# Antibody Fv against a PadR family regulator from Actinoplanes rishiriensis

## The target and its site

The target is a PadR family transcriptional regulator from *Actinoplanes rishiriensis*; the sequence used may be one domain of it. PadR proteins are typically DNA-binding repressors with a winged-helix fold.

Target sequence: MQRVDTTQLLKGVLDLAVLAVLRDEDGYGYDILRRLRAAGLDDVGDASVYGTLRRLFNAGFLNTYVVPSDEGPHRKYYALNAAGRAELQRSGKIWQGFASIMEDLLRDRGAA

The binder is an antibody Fv, a heavy chain (H:) paired with a light chain (L:). Residues without a prefix belong to the target. Numbering runs sequentially along each chain, so it does not follow the usual antibody schemes.

Starting design, VH then VL: VH: QVQLQQSDAELVKPGASVKISCKASGYIPPDDDIHWVKQKPEQGLEWIGYINLFDGFAKYNEKFKGKATLTADKSSSTAYMQLNSLTSEDSAVYFCKMELIMYWGQGTTLTVSS VL: DIVMTQSQKFMSTSLGNRVSVTCKASQNIEKYLAWFQQKPGQSPKTLIYSATKRFSGVPDRFTGSGSGTDFTLTINNVQSEDLAEYFCQQQFRLPFTFGGGTKLEIK

The two are predicted to dock like this:
Amino acid sequence: MQRVDTTQLLKGVLDLAVLAVLRDEDGYGYDILRRLRAAGLDDVGDASVYGTLRRLFNAGFLNTYVVPSDEGPHRKYYALNAAGRAELQRSGKIWQGFASIMEDLLRDRGAA
Amino acid sequence: QVQLQQSDAELVKPGASVKISCKASGYIPPDDDIHWVKQKPEQGLEWIGYINLFDGFAKYNEKFKGKATLTADKSSSTAYMQLNSLTSEDSAVYFCKMELIMYWGQGTTLTVSS
Amino acid sequence: DIVMTQSQKFMSTSLGNRVSVTCKASQNIEKYLAWFQQKPGQSPKTLIYSATKRFSGVPDRFTGSGSGTDFTLTINNVQSEDLAEYFCQQQFRLPFTFGGGTKLEIK
């Protein structure tokens, strides 16, 4: 594990956040965006969330189903499958390790 | 309620190309996809691929790469499928459908005749 | 690719009977299976999604069951309008593949 592309880090951050949100409950795109913003990711936009959902679905981590609605638009729900749960665990560990490294690098290292 | 209207039946010569349209009416969510399916009487149904009307992103079944090209016109809510280098094996009914399980177009019959 | 097998190509029954159409996946697809009905000369119509959930407007005599690799569409109290071909489709992983179909005939 020698180098991490900045592009990969950016993808990993939003990818990981979407996986984490879907672990708790299935959701549709706007709902997922709303939950991400409620968690503090205020600057995340629609296009980024929908692009992330497509990427994760095509990678085999999500499945979708449509819920019919009598009163509004039908909604496409995204669900985390078994592969997606495994990926959340794997990517979460990588992120935690990276965050720990960065926290150490950014800390003032006086007489430690 | 979303409705899907496909273009009329086509009779074409081998080696030609054809472009089949699928117009959606009603509200379409940004992550809603148009899927294309081929049906031959004795061979059943085959998934060709999908396209997003919002951003034009397309994904193909490997079997149809090079045969089919999916495009979209967001302003008219219309998806297109172009079939190239036609042979008699391409004679079939082609369906578009909104999402995997909800709405199917009426189908477009393609006949490739020498 | 995930292979979907409908072992019975034809089934024949009488009005009021109960029939079961089976579909088997070549690998675990969890609940991500749909059932479609196609009447002669018509487009397919969705009956069941997520293996067990009836689509809006589908009569309750249609029920879906199963998960993993073995799935069943059950039609109770068969009616004359149920003359059709029935397909399963896995929606677990691209490419989304269909079963070969089961044609239901009404005596």

The site combines a helix carrying Arg54, Phe57 and Asn58, a strand running from Leu62 to Val66, a loop around Pro68 to His74, and a second strand with Arg75, Lys76 and Tyr78. It therefore offers positive charge, one exposed aromatic ring and some nonpolar surface. In the starting model, the heavy chain covers Arg54 and Lys76, while the light chain covers Phe57 and Asn63.

Structures and outcomes alike are computed: whether a change helps or hurts binding is a prediction that no measurement has confirmed. Each trial is compared with the template, the best design so far.

## Light-chain framework, CDR-H2 tip and CDR-L3

Trial 1 is L:Tyr49Met. This framework tyrosine lies against Pro68 in the starting design. The variant ranks higher and becomes the template. Met49 now rests on Val66, where H:Met102 gives up its own contact. A likely reason is that a flexible, nonpolar side chain suits Val66 well.

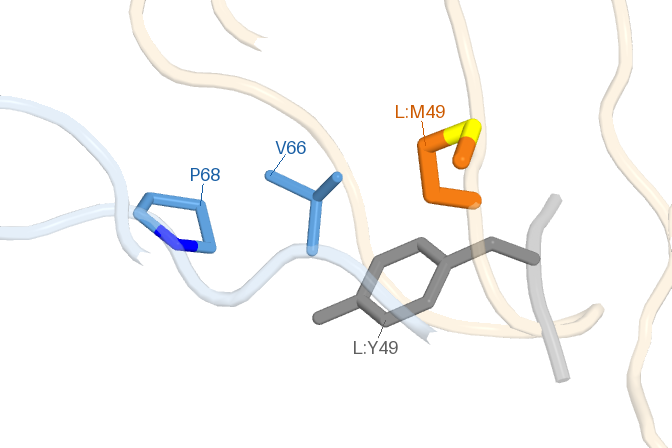
Close-up of L:Tyr49Met near Val66 and Pro68, with the old side chain in gray, the new one in orange and the target's residues in blue. Here and below, any dashes link polar atoms that lie close in one sampled model; the text counts only contacts that most of the models share.

Trial 2 is H:Phe54Glu, in CDR-H2. Phe54 has no steady contact with the target. The variant ranks level with the template, which stays as it was. Glu54 finds no steady contact either, so this position probably contributes little to the interface.

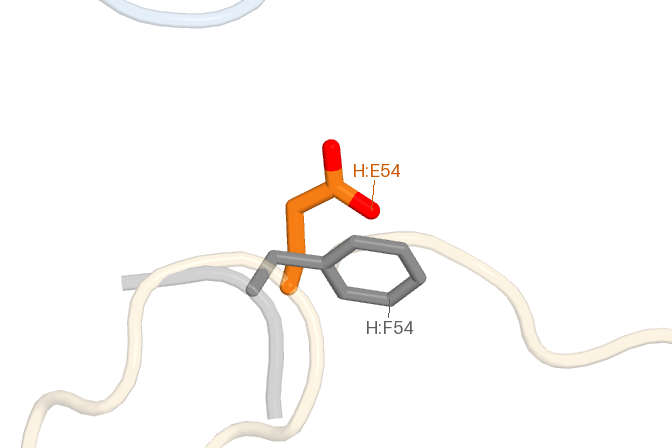
Close-up of H:Phe54Glu, with no target residue close enough to be drawn.

Trial 3 is L:Gln91Ala, in CDR-L3, where the glutamine only grazes Asn63. Computed binding stays about where it was, and the change is not kept. Ala91 makes the same light touch, and H:Leu100 gains a contact with Arg75. The glutamine's polar group seems to matter little here.

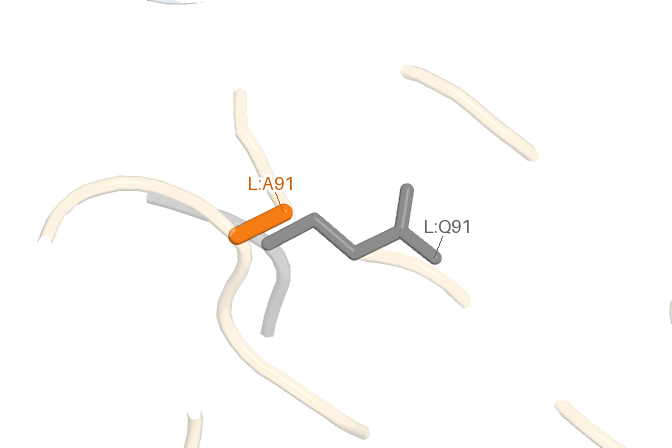
Close-up of L:Gln91Ala, with no target residue close enough to be drawn.

## Around the Asn63 strand

Trial 4 is H:Tyr50Ala/L:Tyr32Ile/L:Phe92Tyr. H:Tyr50 lightly touches Arg54 and Asn58, L:Tyr32 lies against Asn63, and L:Phe92 both covers Asn63 and hydrogen-bonds to it through its backbone. The triple variant scores far below the template and is dropped. The model gives no reliable placement for it, so its contacts cannot be read. Two of the changes remove an aromatic ring, which may contribute, but the trial cannot say which change does the damage.

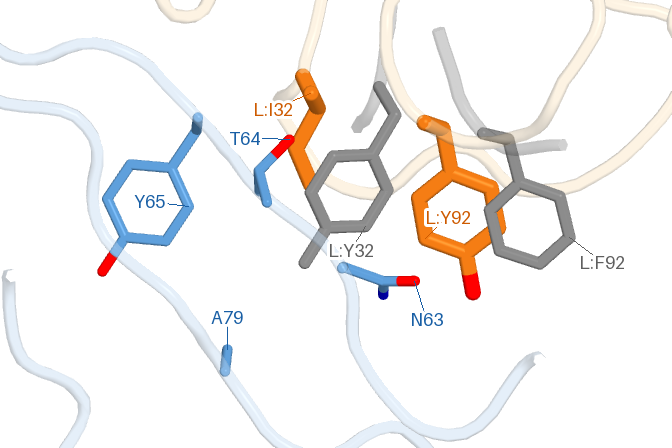
Close-up of L:Tyr32Ile and L:Phe92Tyr near Asn63, Thr64, Tyr65 and Ala79.

Trial 5 is L:Arg93Thr, in CDR-L3. The arginine makes only slight contact with Gly60, Leu62, Asn63 and Asn81. The variant scores about level with the template, which is retained. Thr93 has no steady contact, but H:Leu100 and L:Phe55 both settle against His74. Those gains may offset the little that is lost.

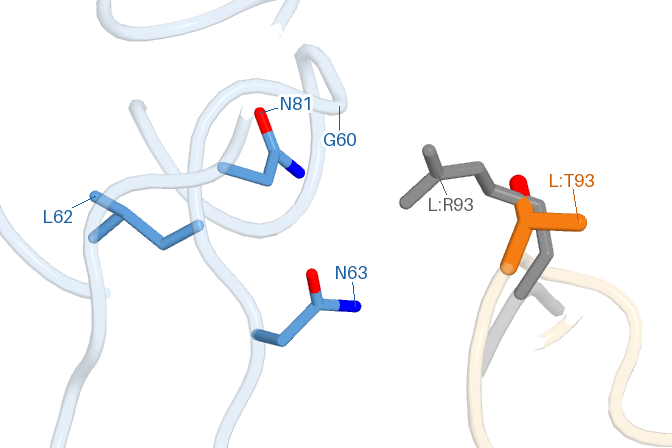
Close-up of L:Arg93Thr near Gly60, Leu62, Asn63 and Asn81.

Trial 6 is L:Ser56Thr, in CDR-L2, where the serine has no steady contact. There is no clear movement in rank, and the template does not change. Thr56 just reaches Pro68, and H:Met102 lies against Val66 again. One extra methyl group is probably too small a difference to matter here.

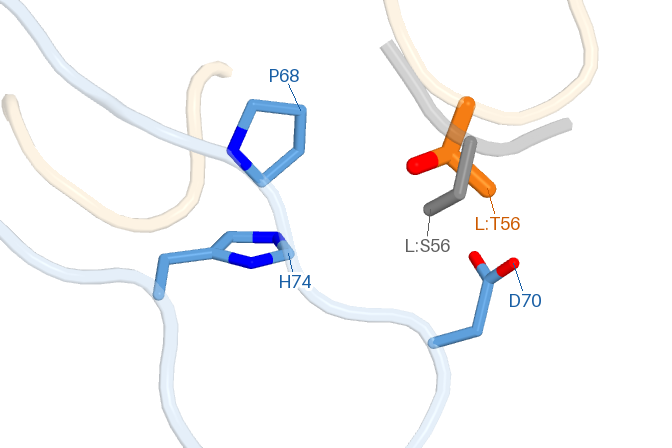
Close-up of L:Ser56Thr near Pro68, Asp70 and His74.

## The Arg54–Phe57 helix and the Lys76 strand

Trial 7 is H:Asn52Asp/L:Leu94Ile. H:Asn52 brushes Arg54, and L:Leu94 covers Phe57. Computed binding goes down, so neither change is carried forward. Asp52 does form a salt bridge with Arg54, and H:Tyr50 gains contacts with Phe57 and Asn58. However, Ile94 loses its steady hold on Phe57, H:Glu99 no longer lies along Lys76, and L:Phe92 leaves Asn63. The new charge pair apparently does not make up for the lost packing, though the two changes are not separated.

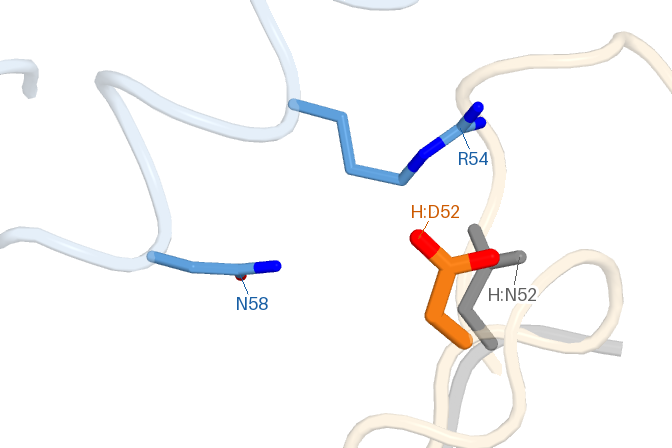
Close-up of H:Asn52Asp near Arg54 and Asn58, with the old binder laid onto the new pose.

Trial 8 is H:Phe57Tyr/H:Glu99Leu/L:Leu94Tyr. H:Phe57 lies on Arg54, H:Glu99 forms a salt bridge with Lys76, and L:Leu94 covers Phe57. The combination ranks higher, and all three changes enter the template. Tyr57 and Tyr94 keep their predecessors' partners, while Leu99 gives up the salt bridge for light contact with Val66 and Lys76. Elsewhere, H:Asp31 now packs against Tyr78, and L:Glu30 hydrogen-bonds to the backbone of Ala82. A broader aromatic surface over Phe57 may help, but no single change can be credited.

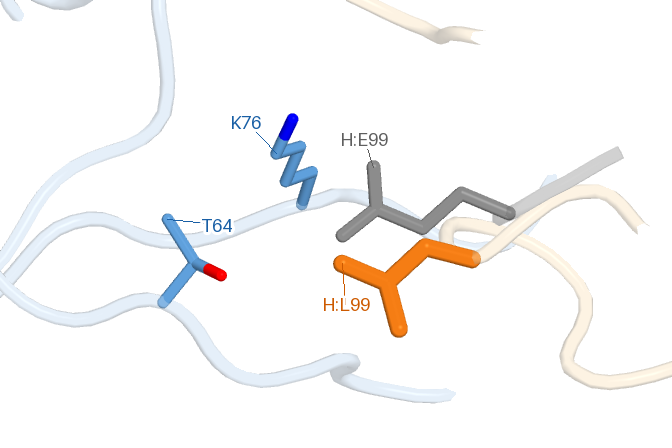
Close-up of H:Glu99Leu near Thr64 and Lys76.

## CDR-L1 and the flanks of CDR-H2

Trial 9 is L:Tyr32Leu/L:Arg93Gln. Tyr32 lies against Asn63; Arg93 now covers Gly60 and its side chain hydrogen-bonds to that residue's backbone. The pair ranks far lower, and the template stands. No dependable pose comes out, so there are no new contacts to interpret. Leucine lacks tyrosine's ring and hydroxyl, a plausible part of the loss, but the share due to Arg93 is unknown.

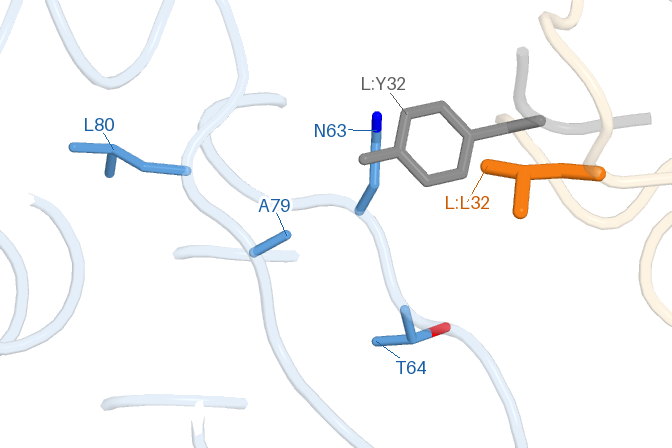
Close-up of L:Tyr32Leu near Asn63, Thr64, Ala79 and Leu80.

Trial 10 is H:Asp55Phe/L:Tyr94Phe. Asp55 forms a salt bridge with Arg54, and Tyr94 covers Phe57. The variant scores below the template and is set aside. Phe55 turns to Ala47 and Tyr50, while Phe94 keeps its place on Phe57. H:Asp33 takes over a salt bridge with Arg54, and H:Tyr50 hydrogen-bonds to it. Because Arg54 still has an acidic partner, the contacts do not fully explain the drop.

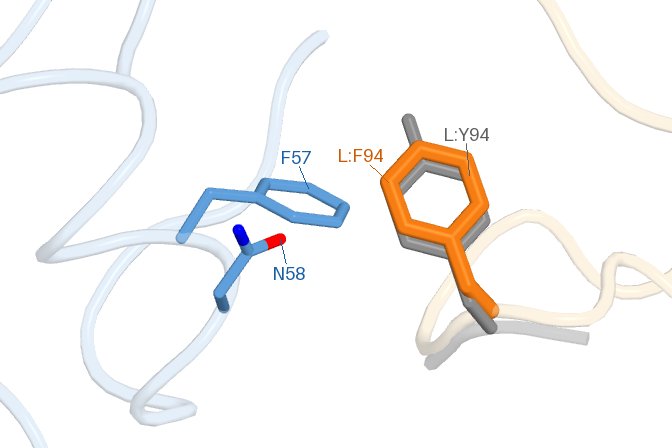
Close-up of L:Tyr94Phe near Phe57 and Asn58.

Trial 11 is L:Tyr32Leu/L:Ser50Phe/L:Arg93Gln. Tyr32 and Arg93 have the roles described in trial 9, and Ser50 lightly touches Tyr65. Computed binding falls a long way, and nothing is carried forward. Again the model cannot place the variant reliably. The added ring at position 50 does not rescue the other two changes, and the contacts offer no finer explanation.

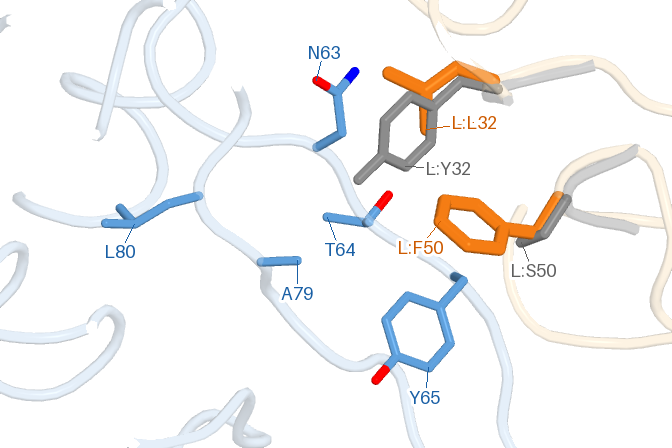
Close-up of L:Tyr32Leu and L:Ser50Phe near Asn63, Thr64, Tyr65, Ala79 and Leu80, with the variant laid onto the earlier design's pose.

Trial 12 is H:Tyr57Leu/H:Lys59Arg/L:Tyr94Phe. Tyr57 lies on Arg54, Lys59 skims Asn58, and Tyr94 covers Phe57. The triple variant ranks lower, leaving the template in place. The whole pose shifts. Leu57 hydrogen-bonds to Arg54 through its backbone, Arg59 reaches the backbone of Asn58 with its side chain, and Phe94 stays on Phe57. L:Arg93 loses its contacts with Gly60, and L:Glu30 its bond to Ala82. Losing the aromatic ring over Arg54 may be part of the cost, but three changes are mixed here.

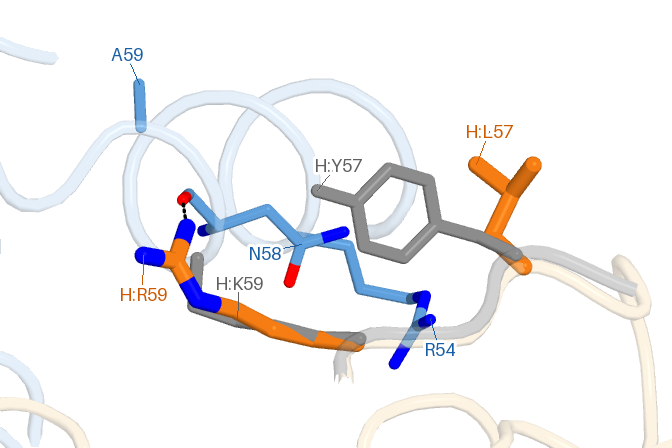
Close-up of H:Tyr57Leu and H:Lys59Arg near Arg54, Asn58 and Ala59, with the old binder laid onto the new pose.

## CDR-H3 and its CDR-L3 neighbours

Trial 13 is H:Met102Leu/L:Gln91Val. Met102 rests on Val66, and Gln91 hydrogen-bonds to Asn63 through its backbone. The pair scores above the template and replaces it. Leu102 covers both Val66 and His74, while Val91 only skims Thr64. H:Leu99 gains contacts with His74 and Arg75, and H:Leu100 with Tyr65; L:Glu30 loses Ala82. The fuller nonpolar contact by CDR-H3 is a likely reason, though the two changes are not tested apart.

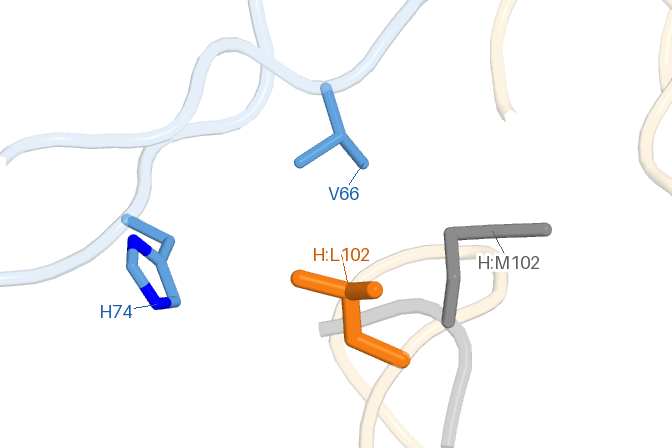
Close-up of H:Met102Leu near Val66 and His74.

Trial 14 is H:Leu99Asp/L:Arg93Gln. Leu99 covers Val66, His74, Arg75 and Lys76. Arg93 lies on Gly60, and its side chain hydrogen-bonds to the backbone of Gly60 and Leu62. This variant ranks far lower and is not kept. Asp99 forms a salt bridge with Lys76 but leaves Val66, His74 and Arg75, and Gln93 has no steady contact. One charge pair seems a poor exchange for that much packing, although the loss at Arg93 may add to the fall.

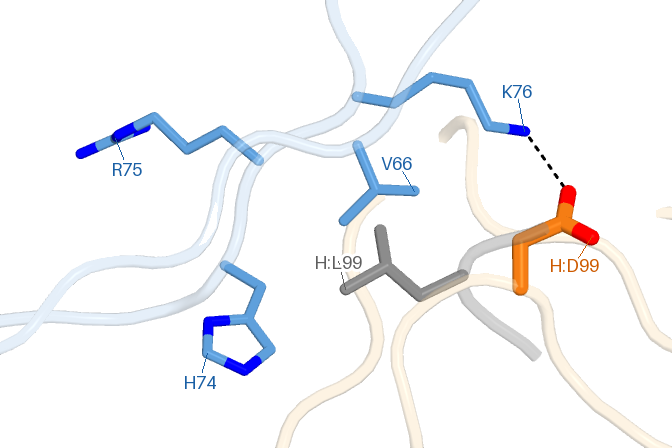
Close-up of H:Leu99Asp near Val66, His74, Arg75 and Lys76.

Trial 15 is H:Leu100Gly/L:Arg93Gln. Leu100 lies against Thr64, Tyr65 and Val66, and Arg93 holds Gly60 and Leu62 as before. Computed binding goes down, and the template remains. Neither new residue keeps a steady contact, and H:Leu99 also leaves His74 and Arg75. Glycine has no side chain to fill the space, which probably accounts for some of the loss.

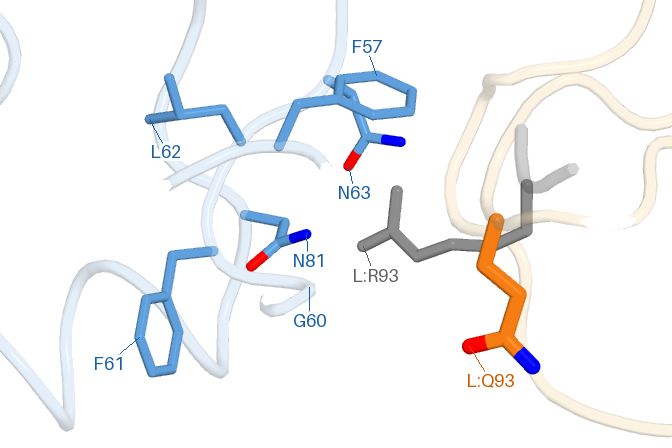
Close-up of L:Arg93Gln near Phe57, Gly60, Phe61, Leu62, Asn63 and Asn81.

Trial 16 is H:Tyr57Arg/L:Arg93Glu. Tyr57 covers Arg54, and Arg93 again holds Gly60 and Leu62. The variant scores below the template and is discarded. Arg57 makes only slight contact with Arg54, and Glu93 makes none that lasts. H:Asp33 and H:Tyr50 both move onto Arg54, without restoring the rank. Like charges at Arg57 and Arg54 probably work against each other.

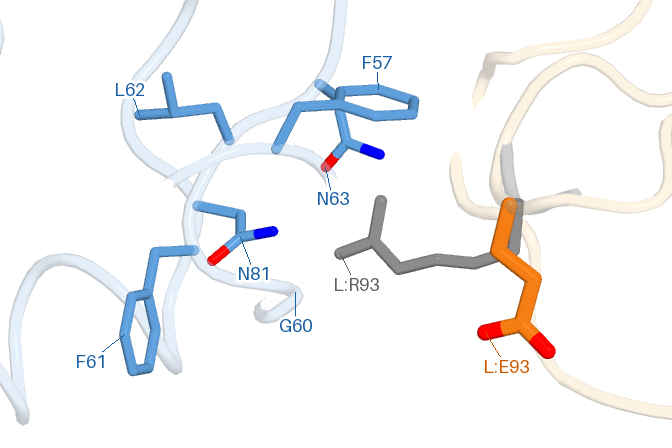
Close-up of L:Arg93Glu near Phe57, Gly60, Phe61, Leu62, Asn63 and Asn81.

Trial 17 is H:Leu102Arg, a single change. Leu102 rests on Val66 and His74. The variant ranks far lower, and the template is unchanged. Arg102 has no steady contact; H:Leu99 leaves His74 and Arg75, and H:Leu100 moves from Thr64 to His74 and Lys76. A charged side chain is likely a poor match for Val66, with Arg75 and Lys76 adding positive charge nearby.

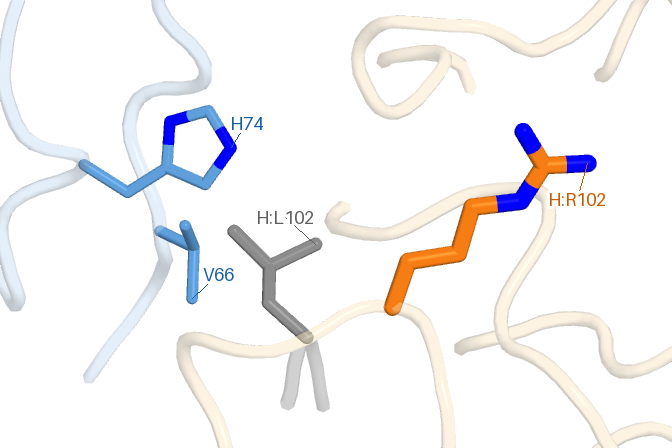
Close-up of H:Leu102Arg near Val66 and His74.

## The final design

The best design is the template set in trial 13. It carries L:Tyr49Met, H:Phe57Tyr, H:Glu99Leu, L:Leu94Tyr, H:Met102Leu and L:Gln91Val, and it ranks far above the starting design. Its interface is modelled with confidence, but whether it binds remains untested.

Final design, VH then VL: VH: QVQLQQSDAELVKPGASVKISCKASGYIPPDDDIHWVKQKPEQGLEWIGYINLFDGYAKYNEKFKGKATLTADKSSSTAYMQLNSLTSEDSAVYFCKMLLILYWGQGTTLTVSS VL: DIVMTQSQKFMSTSLGNRVSVTCKASQNIEKYLAWFQQKPGQSPKTLIMSATKRFSGVPDRFTGSGSGTDFTLTINNVQSEDLAEYFCQQVFRYPFTFGGGTKLEIK

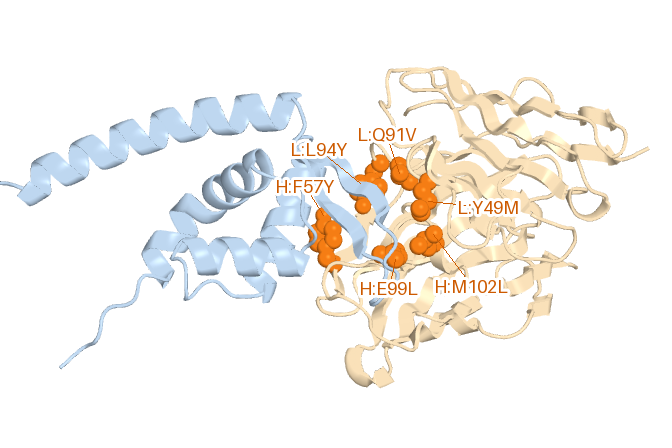
The whole final complex, with the target in pale blue, the binder in pale orange and the side chains that differ from the start shown as orange spheres.

## What this target wants from a binder

The predictions favor a nonpolar CDR-H3 over Val66 and His74. At H:102 the evidence is cleanest: leucine suits the site and arginine alone is very costly. Leucine also looks best at H:99, where acids can pair with Lys76 but belong to the lower-ranked designs, and at H:100, where glycine appears in a losing pair. Methionine at L:49, tested alone, extends this nonpolar patch.

The helix favors aromatic side chains: tyrosine at L:94 over Phe57 and at H:57 over Arg54. Their replacements were tested only alongside other changes, so the size of each effect is uncertain. Aspartate at H:55 is worth keeping as a partner for Arg54, with the same doubt.

On the Asn63 strand, tyrosine at L:32 looks important, since every combination that replaces it with isoleucine or leucine falls far. Arginine at L:93 is less clear. Threonine there costs nothing in an early template, while glutamine and glutamate occur only in losing combinations, after the arginine has gained firmer contacts.

H:54 and L:56 tolerate the changes tried, and L:91 accepts alanine without loss. The main things to avoid are positive charge facing Val66 or Arg54, and giving up broad packing for a single salt bridge.